# A nanobody interface on a Bacteroides YdhG-like protein

The target was a YdhG-like domain-containing protein from an unclassified Bacteroides. Its site comprised a C-terminal helix, the end of another helix and neighbouring loops.

Target sequence: MNDDPKVIEYINAAQSHQKEIMLTIRKMIFELVPDVGEAIKWGTPVYSRIKNICYMAAFKKHVTFAFYNGQMLKDPDGILEGTGKMMKHIKFKKIEDVDQEQIKKWILEGFYV

Starting nanobody (VHH): QVQLVESGGGLVQAGGSLRLSCAASGFNPRIIIMRWYRQAPGKEREWVAAILYRYGLTYYADSVKGRFTISRDNAKNTVYLQMNSLKPEDTAVYYCNVVSVNGSRSRSEYWGQGTQVTVSA

This is the structural model for those sequences.
Amino acid sequence: MNDDPKVIEYINAAQSHQKEIMLTIRKMIFELVPDVGEAIKWGTPVYSRIKNICYMAAFKKHVTFAFYNGQMLKDPDGILEGTGKMMKHIKFKKIEDVDQEQIKKWILEGFYV
Amino acid sequence: QVQLVESGGGLVQAGGSLRLSCAASGFNPRIIIMRWYRQAPGKEREWVAAILYRYGLTYYADSVKGRFTISRDNAKNTVYLQMNSLKPEDTAVYYCNVVSVNGSRSRSEYWGQGTQVTVSA
Repeated sequence: MNDDPKVIEYINAAQSHQKEIMLTIRKMIFELVPDVGEAIKWGTPVYSRIKNICYMAAFKKHVTFAFYNGQMLKDPDGILEGTGKMMKHIKFKKIEDVDQEQIKKWILEGFYV
Repeated sequence: QVQLVESGGGLVQAGGSLRLSCAASGFNPRIIIMRWYRQAPGKEREWVAAILYRYGLTYYADSVKGRFTISRDNAKNTVYLQMNSLKPEDTAVYYCNVVSVNGSRSRSEYWGQGTQVTVSA
């Protein structure tokens, strides 16, 4: 039981398609990391265990899903973006952009590796 | 009853090889990751290698990359660490570690008892 009502408010305030994207990502995080910490930090939902692991943020034309330490994430197709060594992110414009098996893999890597 | 049993340690000359095993029993198919750690005398325990159970993806510490290989046998719930090109610096007690998720309520972490690896010059 780790849900934060402020995160729910953030998600519910987003555009309908962005809400669907964020709820899908959130569901995968809780399924794979049932003891995850969830909070609003720097204005967006942040997911943590001991330290901050990933966040998601709704922007006007996309939802960003980002990992604070992406160096261990396997990405042979070069899908993740980021100019630094550590933070990596991906952008979604619509629910069909969410490859759930790929996102689950990165969630597992971020929280457990 | 969750149990982890390591085996395969021993004394070996530098440049040699050993294969460690970690047999896991009492787990449902909710194992998330199996890991190897090691602890040399007077040092902190350090991570060596990991395998994500669902995807079979493998990860290594820089100090062992290219020399060690983690693998699994799903039929036996056993994880292996093949250690090649061993160095005296690899001397340590090697521990198996398993993280599992039990339903939507908790994560559990289990440790084996350890197996000694000694690499002589």

Structures and outcomes alike were computed, with a model's assessment of the interface deciding each result rather than an assay. Numbering runs sequentially along each chain, and all mutations were in the binder.

Initially, the binder's CDR1 covered target Tyr112 and Val113, CDR2 lay along the C-terminal helix and target Lys74, and CDR3 reached target Pro34 and Asp35. Each variant was built on and compared with the baseline, the best design up to that point.

## CDR2 and CDR3 contacts

Glutamate in place of Tyr55, alanine in place of Thr58 and isoleucine in place of Ser106 were predicted to diminish binding sharply. No reliable pose emerged. Tyr55 had hydrogen-bonded to target Glu101 and rested against target Lys105 and Leu108, so a glutamate might be repelled there, although the mutations were not separated.

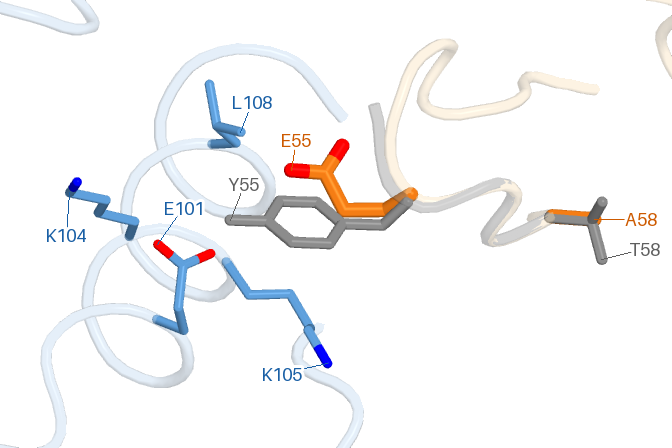
Glutamate in place of Tyr55 and alanine in place of Thr58, overlaid on the baseline pose near target Glu101, Lys105 and Leu108 (old side chains gray, new orange, target blue). Only one of the repeated predictions is pictured each time, with dashes for its possible hydrogen bonds; a bond that most other predictions lack is treated as absent in the text.

With glycine in place of Arg105, computed binding held steady. Both residues only grazed target Pro34, suggesting that the long side chain contributed little in this baseline.

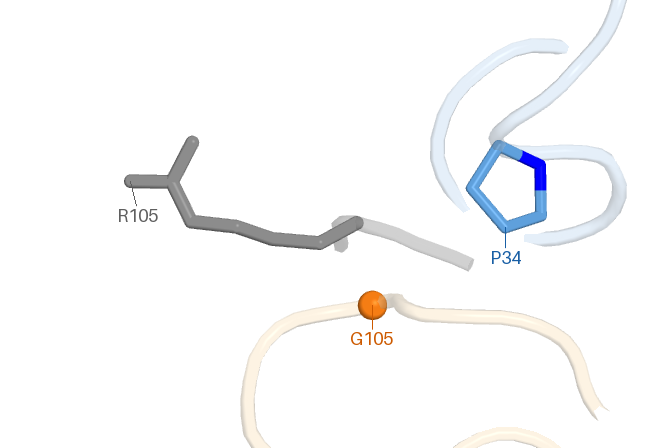
Glycine in place of Arg105, beside target Pro34.

Glutamate in place of Val101 left the modelled interface about as good as before. The valine's contact with target Pro34 disappeared, but binder Arg107 moved against that proline and gained hydrogen bonds to target Tyr112 and the Leu32 backbone, perhaps compensating.

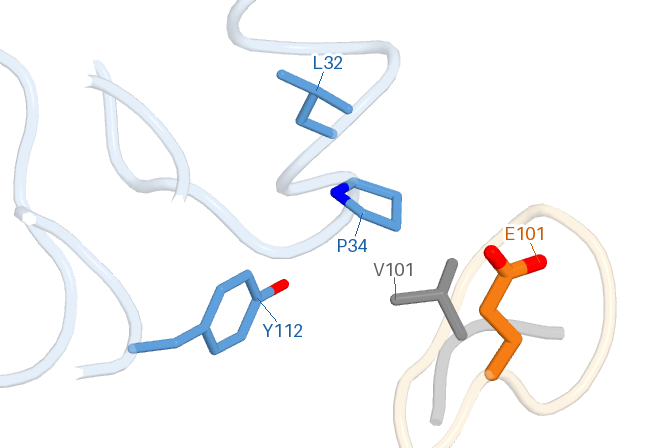
Glutamate in place of Val101, with target Leu32, Pro34 and Tyr112.

With aspartate in place of Tyr55, serine in place of Gly103 and lysine in place of Arg107, computed binding went down steeply. Asp55 formed a salt bridge with target Lys105 but lacked the tyrosine's contacts with target Glu101 and Leu108. Lys107 lost the salt bridge to target Asp35, and position 103 stayed out of contact. New charge pairing apparently could not offset the combined losses.

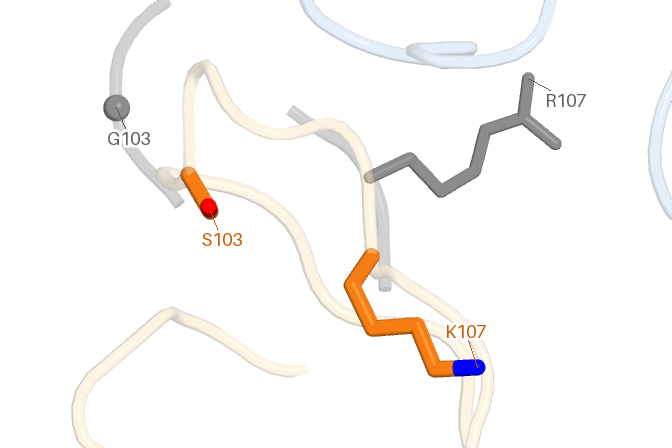
Lysine in place of Arg107 and serine in place of Gly103, with the old binder overlaid on the new pose and no target residue within drawing range.

Phenylalanine in place of Leu52, histidine in place of Leu57 and tyrosine in place of Arg107 were predicted to destabilize the complex severely. Leu52 had touched target Leu108 and Val113, and Leu57 had touched target Lys74 and Lys105. Rigid rings may have fitted poorly, but without a dependable pose the cause remained uncertain.

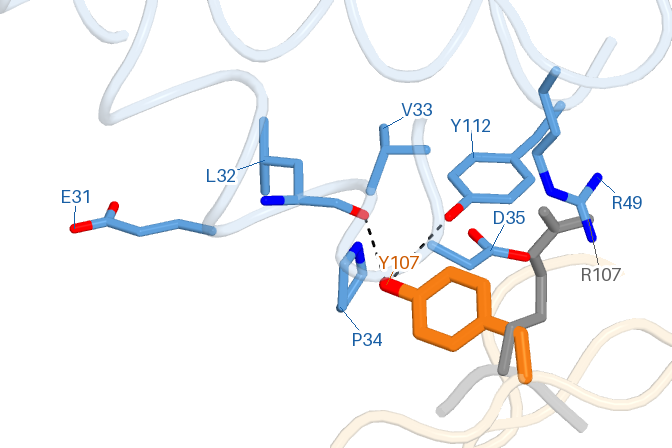
Tyrosine in place of Arg107, near target Pro34, Asp35, Arg49 and Tyr112.

## The patch around target Leu108 and Val113

With glycine in place of Leu52, the modelled interface deteriorated greatly, and the binder could not be placed reliably. The mutation removed the side chain that had covered target Leu108 and Val113. Lost hydrophobic packing was a likely cause, possibly compounded by a more flexible CDR2.

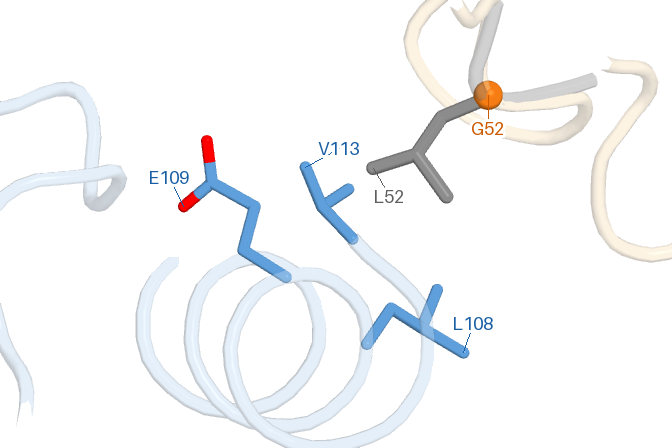
Glycine in place of Leu52, overlaid on the baseline pose beside target Leu108, Glu109 and Val113.

Valine in place of Ile33 made no appreciable difference to predicted binding. One carbon shorter, it kept the contact with target Tyr112 but no longer reached target Val113, so that second contact appeared dispensable.

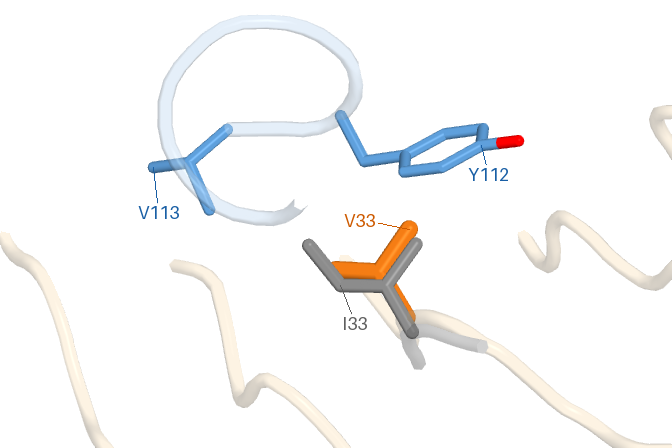
Valine in place of Ile33, with target Tyr112 and Val113.

A variant with valine in place of Leu52, lysine in place of Arg54 and glutamine in place of Arg107 was predicted to diminish binding. Val52 reached target Leu108 but not Val113, Lys54 made no lasting contact, and Gln107 hydrogen-bonded to target Asp35 and Tyr112. Packing on target Met72 and Lys74 also thinned, consistent with a less well seated CDR2.

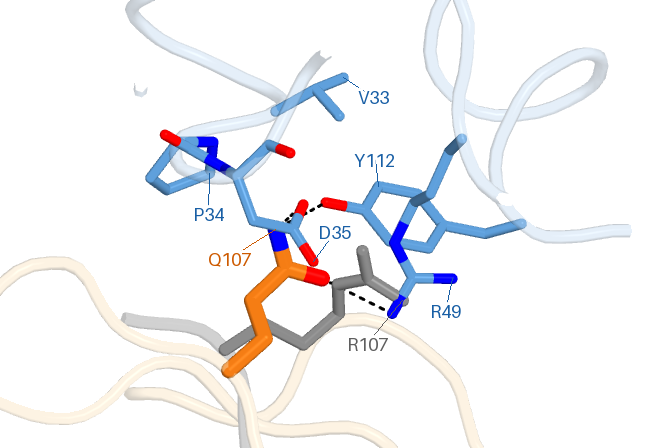
Glutamine in place of Arg107, near target Val33, Pro34, Asp35, Arg49 and Tyr112.

## CDR3 beside target Pro34 and Asp35

On its own, glutamine in place of Arg107 left computed binding essentially unchanged. Hydrogen bonds to target Asp35 and Tyr112 apparently substituted for the salt bridge. This pointed to the mutations at positions 52 and 54 as the likelier source of the preceding decline.

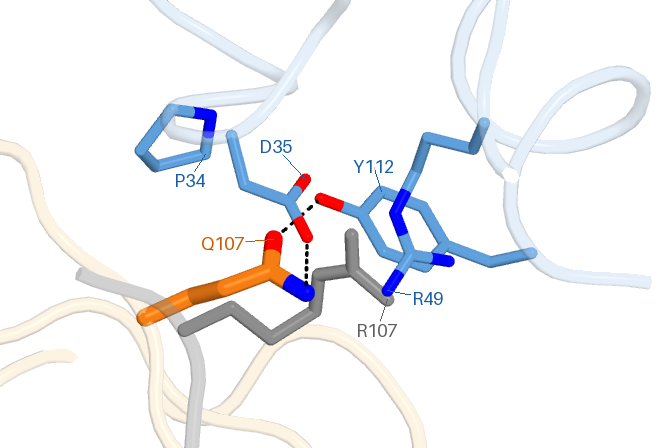
Glutamine in place of Arg107, with target Pro34, Asp35, Arg49 and Tyr112.

Serine in place of Asn102, with glycine in place of both Arg105 and Ser108, was predicted to be neutral. Positions 102 and 108 had no persistent target contact before or after, and position 105 still only brushed target Pro34.

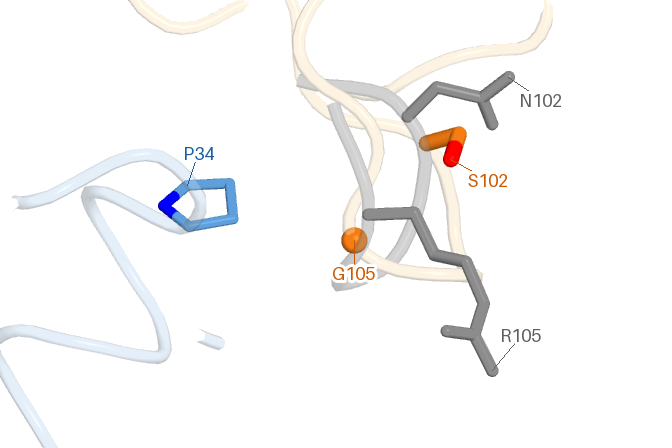
Glycine in place of Arg105 and serine in place of Asn102, with target Pro34.

Lysine in place of Arg30, threonine in place of Ser100 and valine in place of Arg107 were predicted to boost binding, and this variant became the baseline. Val107 sat against target Pro34 and Asp35, removing a positive charge from beside target Arg49, while binder Arg54 gained contact with target Leu108. Positions 30 and 100 stayed off the interface. The glutamine had also removed that charge without benefit, so relief of repulsion seemed an incomplete explanation, and no single mutation could be credited.

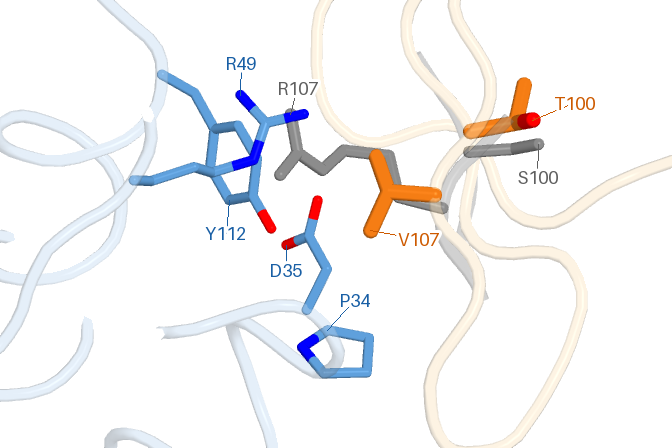
Valine in place of Arg107 and threonine in place of Ser100, with target Pro34, Asp35, Arg49 and Tyr112.

With alanine in place of Arg35, tryptophan in place of Tyr59 and aspartate in place of Val107, computed binding went far down, leaving no credible pose. Binder Arg35 had hydrogen-bonded to the backbone of target Tyr112. Tyr59 had bonded to target Glu109 while lying among target Met72, Lys74 and Val113. Loss of these bonds, crowding by tryptophan or an acid facing target Asp35 could each have contributed.

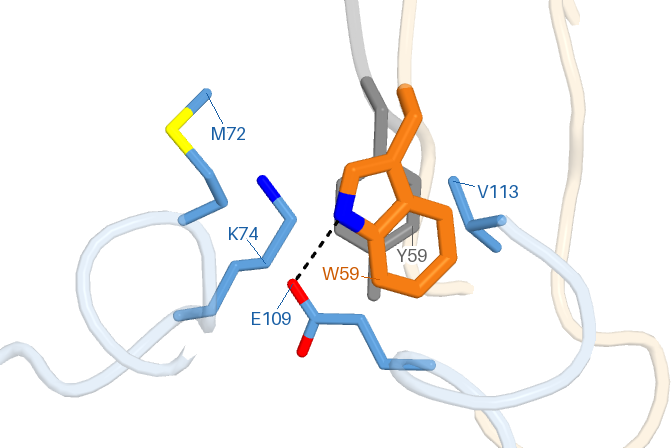
Tryptophan in place of Tyr59, with target Met72, Lys74, Glu109 and Val113.

Histidine in place of Gly103, threonine in place of Arg105 and aspartate in place of Ser106 neither stabilized nor destabilized the modelled complex. These positions made glancing contacts at most, and binder Val101 lost its packing against target Pro34 at no evident cost.

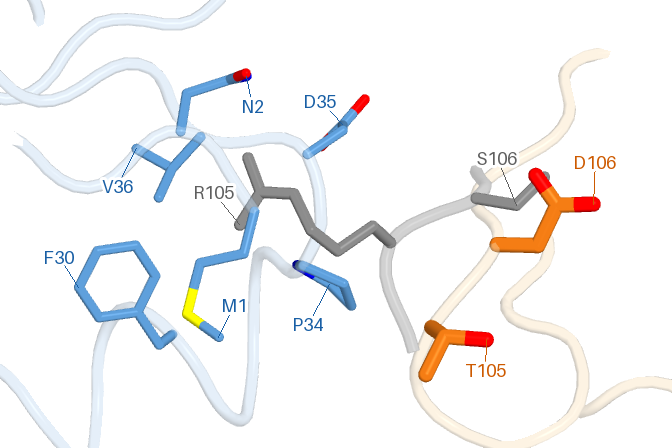
Threonine in place of Arg105 and aspartate in place of Ser106, near target Met1, Pro34 and Asp35.

## The tips of CDR2 and CDR3

With serine in place of Tyr55, the modelled interface deteriorated. Serine merely skimmed target Lys105, losing the hydrogen bond to target Glu101 and the packing on target Leu108. A hydroxyl was apparently insufficient without the ring's reach and surface.

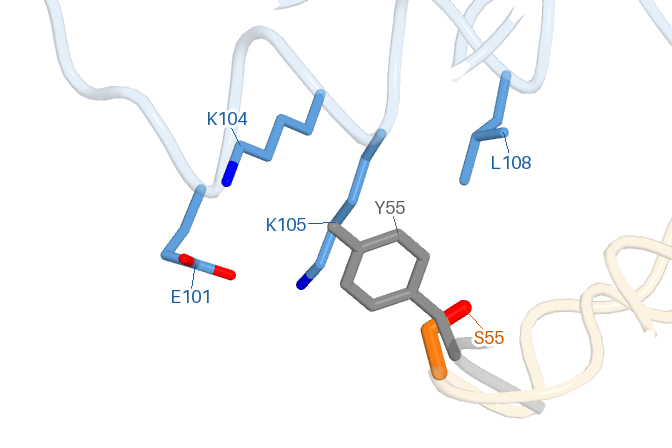
Serine in place of Tyr55, with target Glu101, Lys104, Lys105 and Leu108.

Tyrosine in place of Gly103 was predicted to stabilize the complex and was carried into the baseline. Neither residue made steady contact with the target, but binder Arg105 gained hydrogen bonds to the backbone of target Phe30 and Glu31. The effect was probably indirect, through the shape of CDR3. Histidine here had brought no gain, although that variant also lacked Arg105.

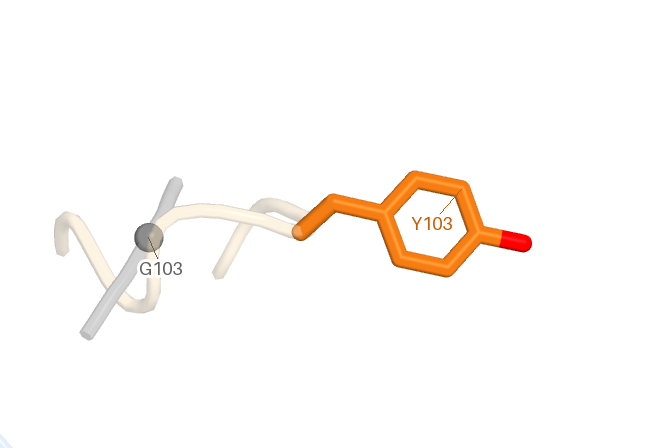
Tyrosine in place of Gly103, with the old binder overlaid on the new pose and no target residue within drawing range.

Lysine in place of Arg35, aspartate in place of Arg54 and glutamine in place of Tyr55 sent computed binding sharply down. The pose shifted, although Lys35 retained the bond to the backbone of target Tyr112. Asp54 lost contact with target Leu108, while Gln55 kept that contact but lost target Glu101 and Lys105. A weaker hold on the helix was a plausible cause.

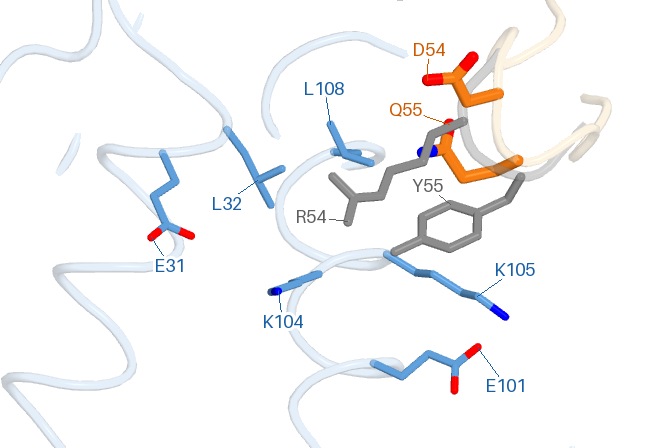
Glutamine in place of Tyr55 and aspartate in place of Arg54, near target Glu101, Lys104, Lys105 and Leu108.

## Around target Tyr112

With isoleucine in place of Val99, predicted binding stayed level. Both branched side chains lay against target Tyr112, and the extra carbon found no new partner.

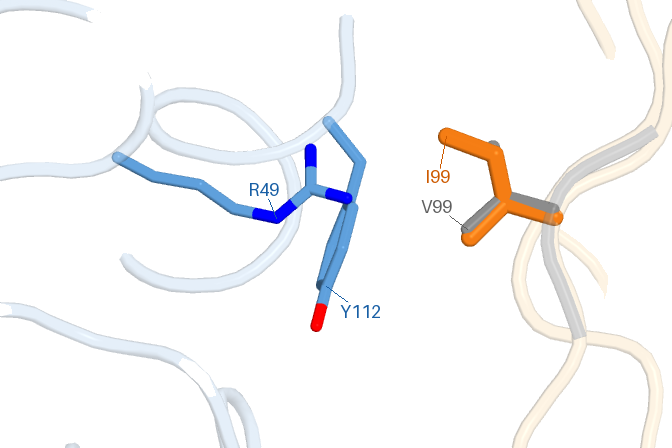
Isoleucine in place of Val99, with target Arg49 and Tyr112.

Serine in place of Ile32, tryptophan in place of Leu57 and methionine in place of Val99 were predicted to diminish binding greatly. Trp57 extended beyond target Lys74 to target Lys105 and Glu109, and Met99 still touched target Tyr112. However, Ser32 lost its contact with that tyrosine, and binder Ile33 lost target Val113. Reduced hydrophobic cover by CDR1 may have outweighed the added contacts, though either bulkier residue could also have been responsible.

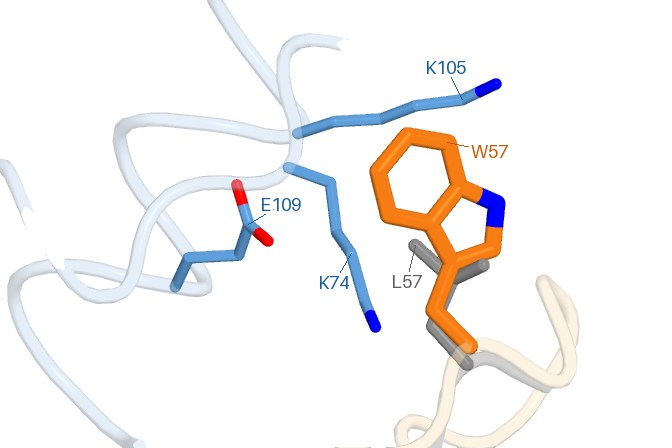
Tryptophan in place of Leu57, with target Lys74, Lys105 and Glu109.

Valine in place of Ile33, now on the updated baseline, again left computed binding about the same. It retained target Tyr112 and lost target Val113, while binder Leu52 picked up contacts with target Val113 and Glu109.

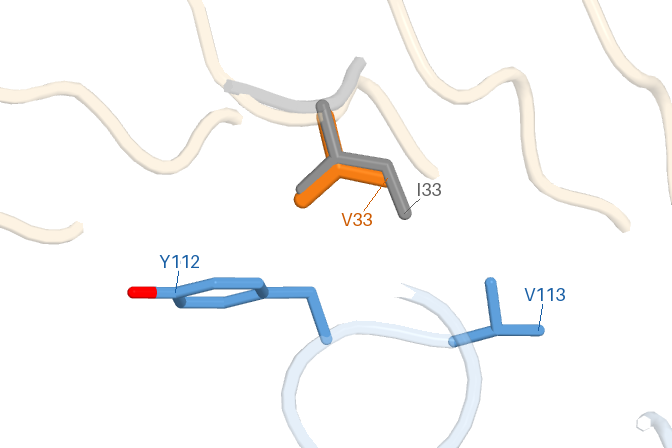
Valine in place of Ile33, beside target Tyr112 and Val113.

## The interface as a whole

The best design carried lysine in place of Arg30, threonine in place of Ser100, tyrosine in place of Gly103 and valine in place of Arg107. Its predicted binding was far better than that of the starting nanobody, and its interface was modelled with confidence.

Final sequence: QVQLVESGGGLVQAGGSLRLSCAASGFNPKIIIMRWYRQAPGKEREWVAAILYRYGLTYYADSVKGRFTISRDNAKNTVYLQMNSLKPEDTAVYYCNVVTVNYSRSVSEYWGQGTQVTVSA

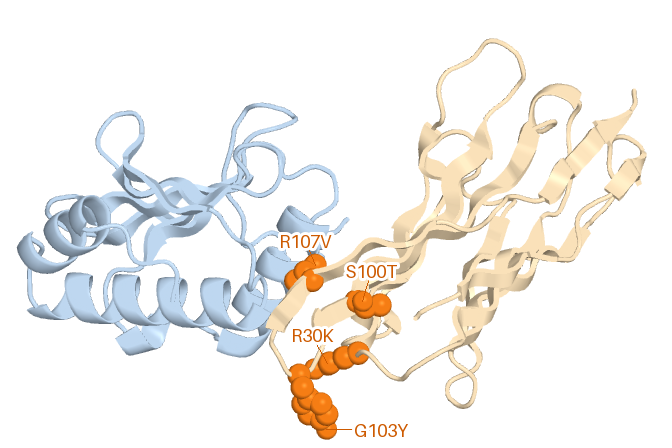
The final complex, with the target pale blue, the binder pale orange and side chains that differ from the start as orange spheres.

The predictions favored a CDR2 that covered the target helix, with leucine at position 52 against target Leu108 and tyrosine at 55 spanning target Glu101, Lys105 and Leu108. Single mutations supported both choices. Evidence for keeping binder Ile32, Arg35, Arg54, Leu57 and Tyr59 came only from combined mutations. Target Tyr112 was suited by branched hydrophobic neighbours, with either valine or isoleucine accepted at binder positions 33 and 99.

CDR3 was more permissive. Its favored form placed Val107 against target Pro34 and Asp35, and paired Tyr103 with an Arg105 that bonded to the target backbone. The predictions argued against small residues at positions 52 and 55, and against combinations that exchanged Tyr55 or Ile32 for acidic or smaller polar side chains, even when new contacts formed.